Designing a minibinder against the Numb-related protein 1 PID domain

A glycine lay in one helix of the binding site, leaving an open patch where any other residue would have put a side chain. It belonged to our target, the PID domain of Numb-related protein 1 from Caenorhabditis elegans.

The target sequence was: RTGTCCFNVKYLGSVEVYESRGMQVCEGALKSLKASRRKPVKAVLYVSGDGLRVVDQGNSRGLLVDQTIEKVSFCAPDRQTDKGFAYICRDGASRRWMCHGFLATKETGERLSHAVGCAFSICLEKKKRRDEETAQVNVQSAQESTSSTPPKDI

The starting binder, 69 residues long, was: SRLEREAERYVDEMERILETEPDPDERLKRILRRMVREVGLERTRRALLERWERNPEVSSLFYLLIQIQ

Computed backbone of the complex, before any changes:
Amino acid sequence: RTGTCCFNVKYLGSVEVYESRGMQVCEGALKSLKASRRKPVKAVLYVSGDGLRVVDQGNSRGLLVDQTIEKVSFCAPDRQTDKGFAYICRDGASRRWMCHGFLATKETGERLSHAVGCAFSICLEKKKRRDEETAQVNVQSAQESTSSTPPKDI
Amino acid sequence: SRLEREAERYVDEMERILETEPDPDERLKRILRRMVREVGLERTRRALLERWERNPEVSSLFYLLIQIQ
């Protein structure tokens, strides 16, 4: 599967925010998550055009986050450190904005931000291809229906 | 003159967007739709991606662009 990158991260969790975008919104969320008594989780963040997935590296290997790109309204590296990264998403079920925070352990937050930008671009390309393929299938089906109804020769 | 009529049409269109769309995100979506119509989705996508590394705020424009497709 092309376009998938993975990053060793410490997942800081998520916190509600009240705007869909902004560097200050992400910085505030990261500060709040770092001040929290919740322990960061060692995880792998998989980045692809299909979404962002956070998988716990612990015993459970549980899926902690399954995020579609289409619901990610903003993302940015942390300006305070070179390891921080955050994104804001729309939680459709609760109609809230949530910010998820990360600390990259080997890479910079800027490298992670770049990978997410590529994932957005891939997501858009895949959506364009699906729309073109759907239009071709609809045209093909209409043509096949017309040509698969032969005239009666009685 | 032709240039004056073209400028007047652009101003009228912008005025119509401001009058009919109070939501800033929906205004941006209309602007993005016009950009895609004028220069194409591929050039629009590339322009946003090229600016991404210097300006994380571009991620919000990508989000809106994906929404309108």
């Amino acid at each position: 599967r092309t376009g998938t990158c993975c990053f060793n991260v410490k997942y800081l969790g998520s916190v509600e925010v009240y705007e869909s975008r902004g560097m200050q919104v992400c910085e505030g969320a990261l500060k709040s998550l770092k001040a929290s008594r919740r322990k960061p989780v060692k995880a792998v963040l998989y980045v692809s055009g299909d979404g962002l997935r956070v998988v716990d590296q612990g015993n459970s290997r549980g899926l902690l986050v399954d995020q579609t790109i289409e619901k990610v309204s903003f993302c940015a590296p942390d300006r305070q450190t070179d390891k921080g990264f955050a994104y804001i998403c729309r939680d459709g079920a609760s109609r809230r904005w949530m910010c998820h925070g990360f600390l990259a352990t080997k890479e910079t937050g800027e490298r992670l931000s770049h990978a997410v930008g590529c994932a957005f671009s891939i997501c858009l390309e895949k959506k364009k291809r699906r729309d073109e393929e759907t239009a071709q299938v609809n045209v093909q089906s209409a043509q096949e229906s017309t040509s698969s109804t032969p005239p009666k020769d009685i | 003159s032709r240039l004056e009529r073209e400028a007047e049409r652009y101003v009228d269109e912008m005025e119509r967007i401001l009058e009919t769309e109070p939501d800033p995100d929906e205004r941006l979506k209309r602007i993005l739709r016009r950009m895609v119509r004028e220069v194409g989705l591929e050039r629009t996508r590339r322009a946003l991606l090229e600016r991404w590394e210097r300006n994380p705020e571009v991620s919000s424009l990508f989000y809106l662009l994906i929404q309108i497709q």

Every structure and every verdict on binding here was computed, and none was measured.

That glycine, G117, lay under L49 and W52 of the binder's third helix. The binder's fourth helix ran along the target strand from S73 to P77 and covered target F120 and L124. A script chose the swaps, and each candidate was built on and compared with the best design so far, the reference.

We began with E42R, in the binder's third helix, and our model suggested that it did not affect recognition of the target. The glutamate had sat near target E125, while the arginine sat near target K128, apparently trading one repulsion for another. The start remained the reference.

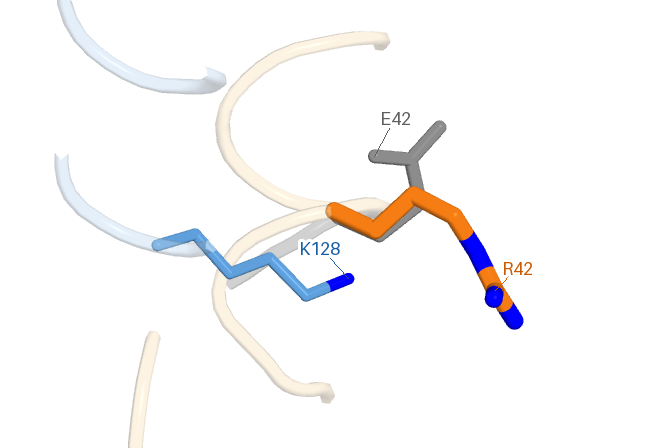
E42R beside target K128, with the old side chain gray, the new one orange and target residues blue. Throughout, dashed lines are the polar contacts of just the one model drawn; a bond that most other predictions lack is treated as absent in the text.

P56L, in the fourth helix, was predicted to be unfavorable. The proline had nestled against target M23, A76 and P77, and with leucine the binder could not be placed reliably. Proline's compact ring may have suited both this spot and the start of a helix, and it stayed.

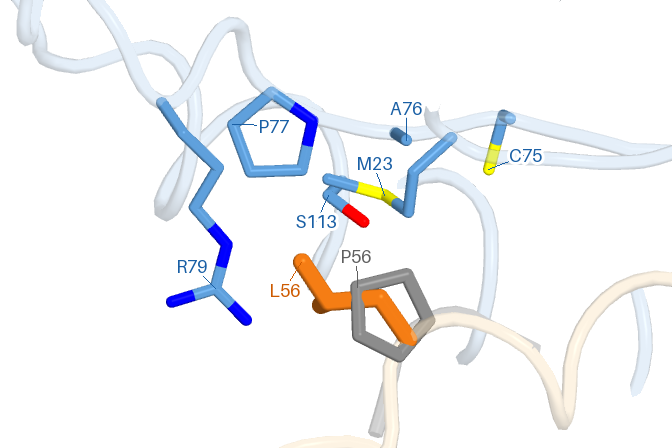
P56L with target M23, A76 and P77.

For Y63F, the affinity prediction was a decline from the reference. The tyrosine had lain along target E70 through S73. Without its hydroxyl, the ring left E70 and K71 for greasier target residues, including I69, F74 and F120. Perhaps the polar tip suited the charged edge of the site better. The swap was dropped.

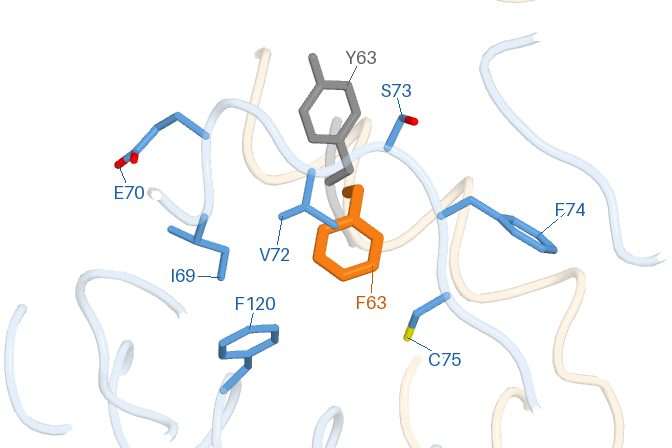
Y63F among target I69, E70, V72, S73, F74, C75 and F120.

The L41V/W52Y/P56Q candidate's predicted affinity was maintained. Valine kept target K128 but lost L124. Tyrosine preserved tryptophan's hydrogen bonds to target S113 while giving up V116 and F120, and glutamine stayed against target A76 and P77 and bonded to S113. Gains and losses may have cancelled, and the reference stood.

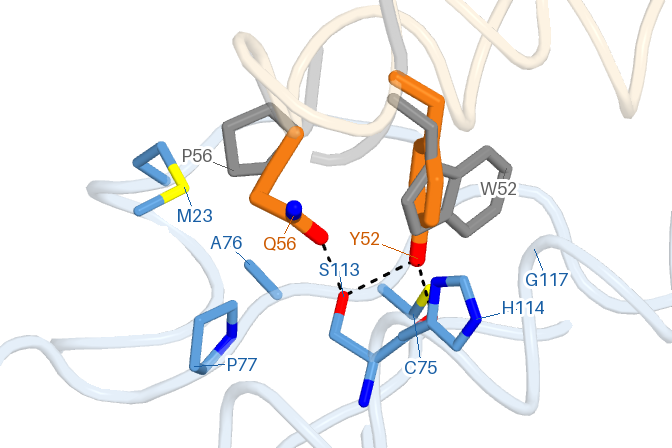
W52Y and P56Q with target C75, A76, P77, S113 and G117.

Next came P56W/E57M/S59V, which our model suggested hindered recognition. The original residues had met target M23 and the strand, with binder S59 hydrogen bonding to the backbone of target C75. Valine has no hydroxyl to offer and tryptophan needs room, but no dependable complex emerged and no single swap could be blamed. None was kept.

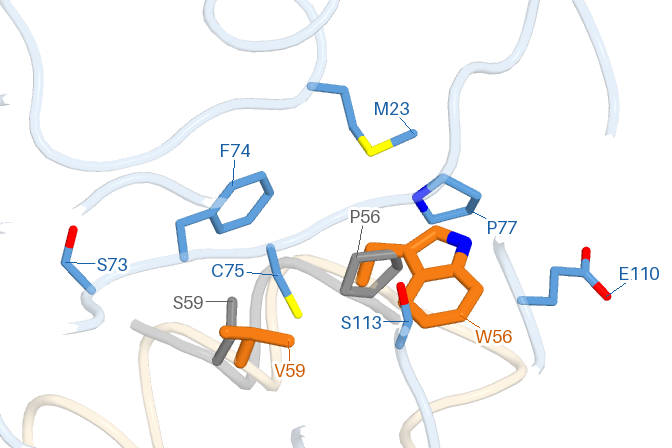
P56W and S59V with target M23, F74, C75 and P77.

W52N/S60Q/Y63H was computed to be strongly unfavorable and was discarded. It replaced the large ring over target G117, the serine beside target R21 and the tyrosine along target E70 to S73, and the binder's position became uncertain. Losing so much aromatic surface at once was a plausible cause.

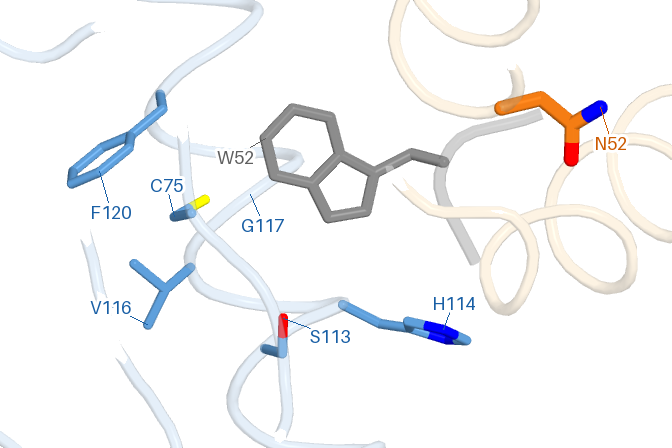
W52N with target C75, S113, V116, G117 and F120.

For W52M, the affinity prediction was an improvement over the reference. Tryptophan had touched target C75, V116, G117 and F120 and hydrogen bonded to S113, whereas methionine simply rested on G117. Elsewhere, binder L49, F62 and I66 picked up target C118, L124 and C123, respectively. A flexible, nonpolar chain may have let the surrounding residues settle better. This became the reference.

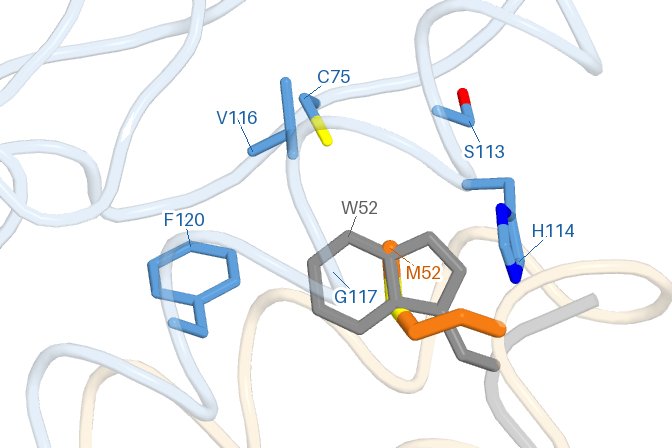
W52M with target C75, S113, V116, G117 and F120.

The S60W candidate's modelled affinity held level. Tryptophan kept serine's contact with target R21 and extended to target S73 and F74. There seemed to be room for a large ring here but no reward for it, so serine stayed.

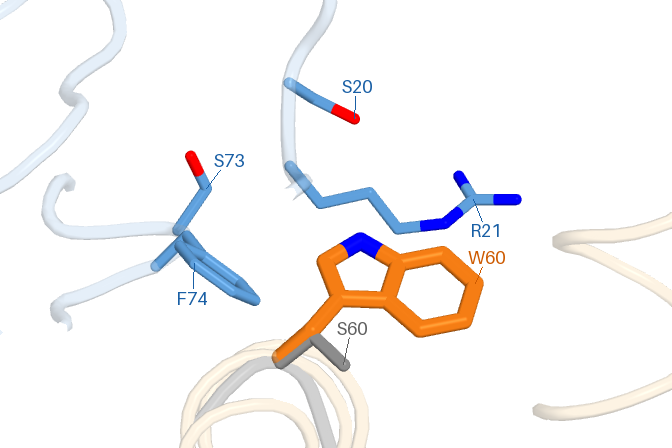
S60W with target R21, S73 and F74.

With E42R/R45I/E50R, our model suggested slightly enhanced recognition. Binder R42 took over the salt bridge to target E125 that R45 had made, I45 lay against target S121 and L124, and position 50 stayed clear of the target. E42R alone had changed little, so moving the charge may have mattered more than adding one, although no swap was isolated here. All three were carried forward.

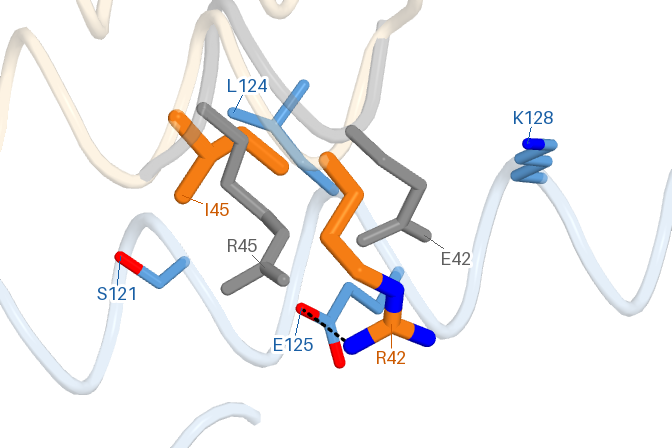
R45I and E42R with target S121, L124, E125 and K128.

M52F was predicted to be strongly unfavorable. Methionine had covered target G117, and with phenylalanine no trustworthy arrangement was found. Size alone could not explain this, since tryptophan and tyrosine had both fitted in earlier designs. Those rings could hydrogen bond to target S113, so perhaps phenylalanine suffered from having neither their polar group nor methionine's flexibility. Methionine stayed.

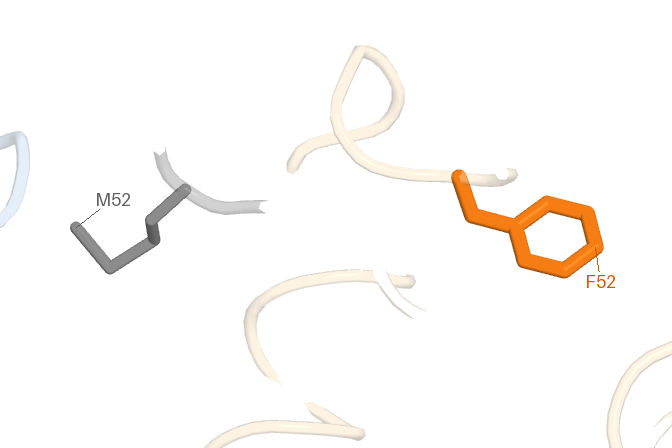
M52F, with the old binder laid onto the new pose.

For E53M, predicted affinity showed no departure from the reference. The glutamate had by now no lasting contact with the target. Methionine reached target H114 and the binder shifted, but the new contact brought no clear benefit and the candidate was set aside.

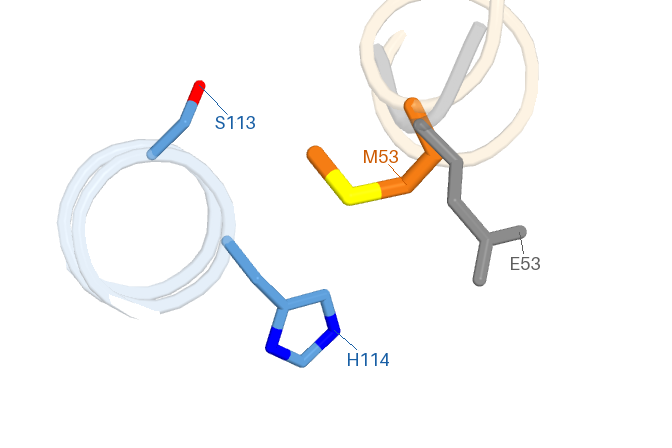
E53M with target S113 and H114.

The E4D/E6I/E53M candidate's predicted affinity increased slightly. Methionine again met target H114, while positions 4 and 6, in the binder's first helix, made no stable contact before or after. Since E53M alone had been neutral, those swaps may have helped indirectly, though the contacts did not show how. This became the reference.

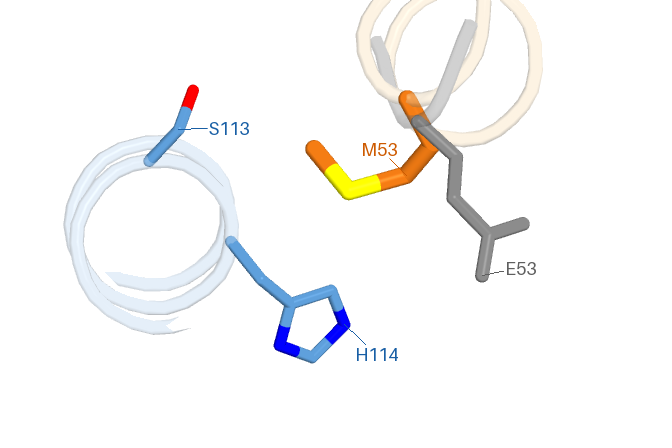
E53M, here part of E4D/E6I/E53M, with target S113 and H114.

Then came L41F/M53Y/S60Q, which our model suggested greatly hindered recognition. Locally, phenylalanine added target L124 to K128, tyrosine kept target H114, and glutamine gained a hydrogen bond to target R21. However, binder M52 came off target G117, and binder E57 lost target M23. The bulkier side chains together may have unseated the binder, and they were dropped.

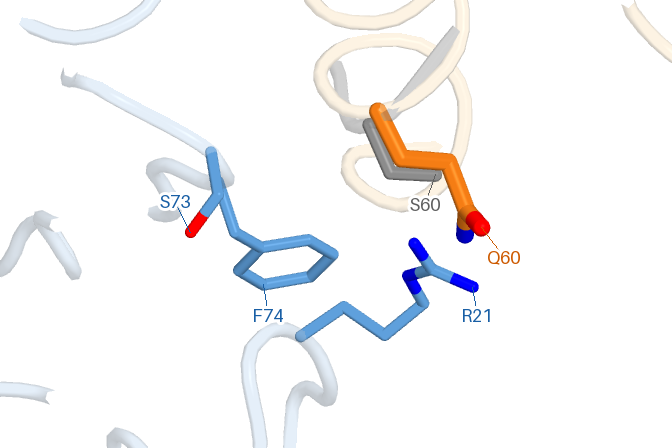
S60Q with target R21, S73 and F74.

I17V, in the first helix, was computed to be strongly favorable. Neither isoleucine nor valine steadily touched the target, but neighboring binder L18 now leaned against target R21, and binder S60 hydrogen bonded to that same arginine. Trimming the side chain may have adjusted how the binder's helices sat together. The candidate became the reference.

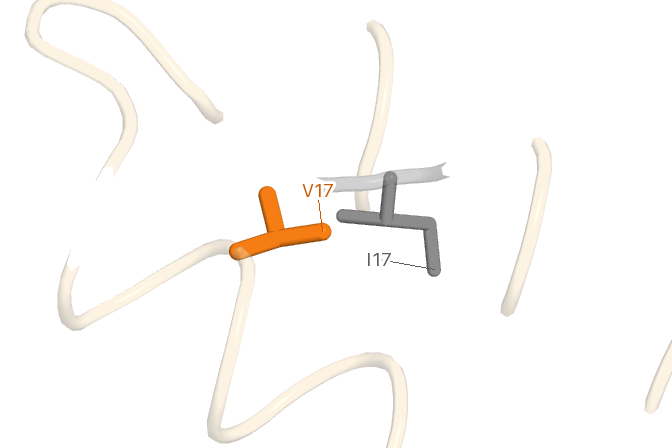
I17V, with the old binder laid onto the new pose.

For L18E/I45E/L65M, the affinity prediction was a steep decline, with no reliable placement of the binder. Binder L18 had touched target R21, and I45 and L65 had both touched target L124. A glutamate at 45 would put charge beside that leucine and might repel target E125, though the other swaps could have contributed. The reference stood.

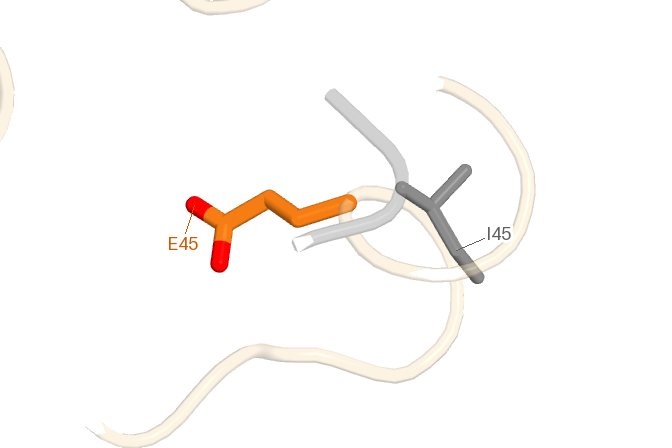
I45E, with the old binder laid onto the new pose.

The I45M candidate's expected affinity was maintained. Methionine met target S121, L124 and E125 just as isoleucine had, suggesting that either nonpolar shape would serve. Isoleucine was retained.

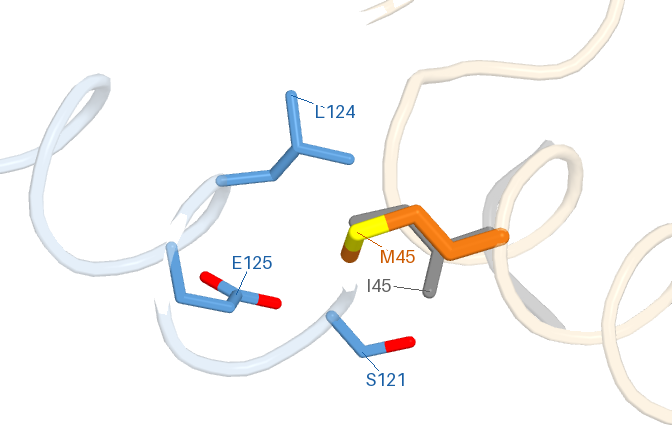
I45M with target S121, L124 and E125.

With V17I/I45R/M53K, our model suggested no real change in recognition. Arginine restored hydrogen bonding to target S121 and a salt bridge to E125, lysine only grazed target H114, and binder S60 lost its hydrogen bond to target R21. The arginine may have offset the return of isoleucine, or valine's benefit may have depended on the surrounding sequence. The reference was unchanged.

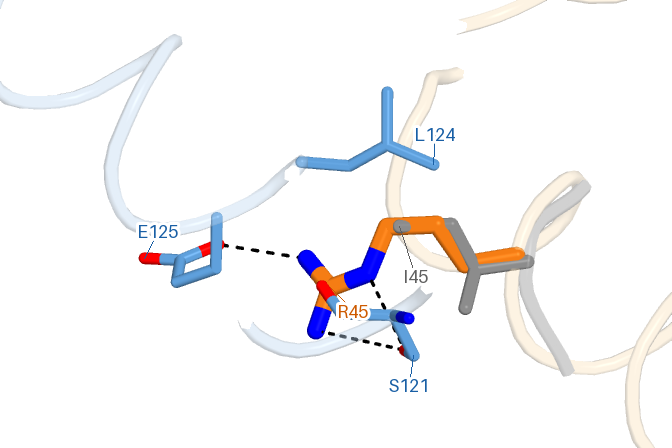
I45R with target S121, L124 and E125.

D25E/R54K/S60G had no predicted effect and was not adopted. Position 25, in the binder's second helix, lost its salt bridge to target R21, and glycine gave up serine's hydrogen bond there, merely brushing target S73 and F74. Binder position 54 stayed out of contact. Binder P24 now met R21, which may have compensated.

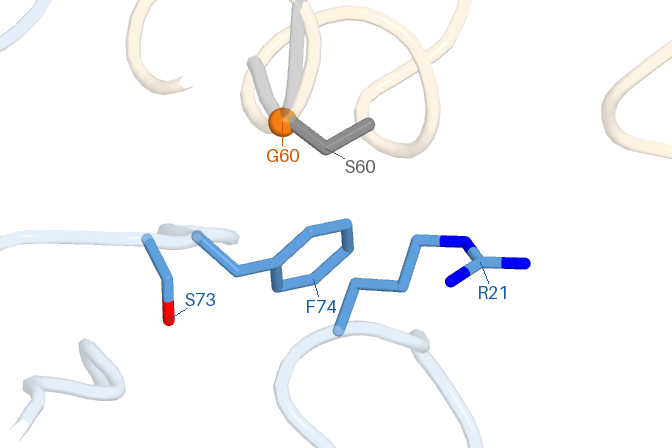
S60G with target R21, S73 and F74.

For R42S/M53K/S60A, predicted affinity stayed level with the reference. Serine replaced the salt bridge to target E125 with a hydrogen bond, lysine skimmed target E110 and H114, and alanine touched target R21 without bonding to it. These positions appeared forgiving, and the swaps were not kept.

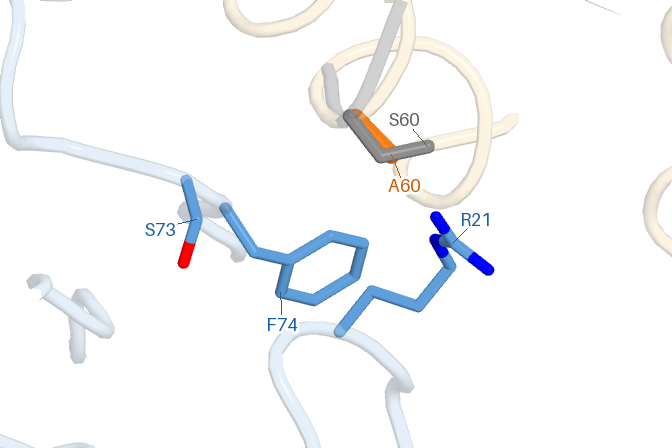
S60A with target R21, S73 and F74.

The best design overall was therefore the one completed by I17V. It carried E4D/E6I/I17V/E42R/R45I/E50R/W52M/E53M and was predicted to bind far better than the start.

Its sequence was: SRLDRIAERYVDEMERVLETEPDPDERLKRILRRMVREVGLRRTIRALLRRMMRNPEVSSLFYLLIQIQ

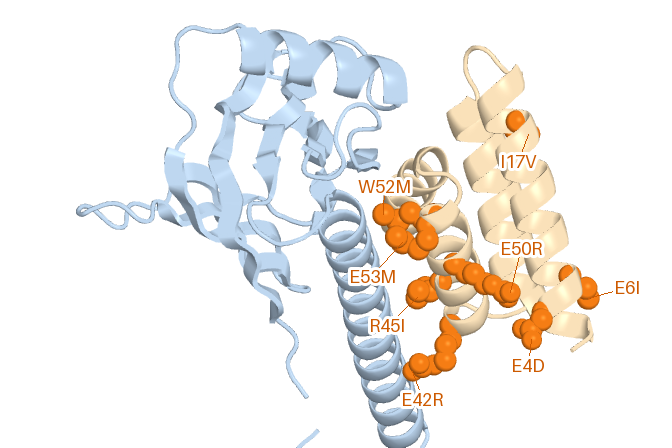
The whole final complex, with the target pale blue, the binder pale orange and side chains that differ from the start as orange spheres.

So what did this target want from a binder? Along its helix, the predictions favored nonpolar cover: binder L49 and a flexible M52 over target G117, and binder F62, L65 and I66 around target L124. Binder position 45 accepted isoleucine or methionine, and arginine could also fit there. A positive charge at binder 42 or 45 paired with target E125, although a candidate without that salt bridge fared about as well.

Along the target's strand and adjoining loop, the predictions favored keeping the binder's compact P56, its S59 bonded to the backbone of target C75, and its Y63 with the hydroxyl intact. They also favored valine at binder 17, which came with L18 reaching target R21. Binder positions 53 and 60 tolerated varied side chains.

The predictions argued against phenylalanine at binder 52 or 63 and leucine at 56. Less certainly, because these swaps came in groups, they argued against asparagine at 52, an acid at 45, tryptophan at 56 with valine at 59, and added bulk at 41, 53 and 60 together.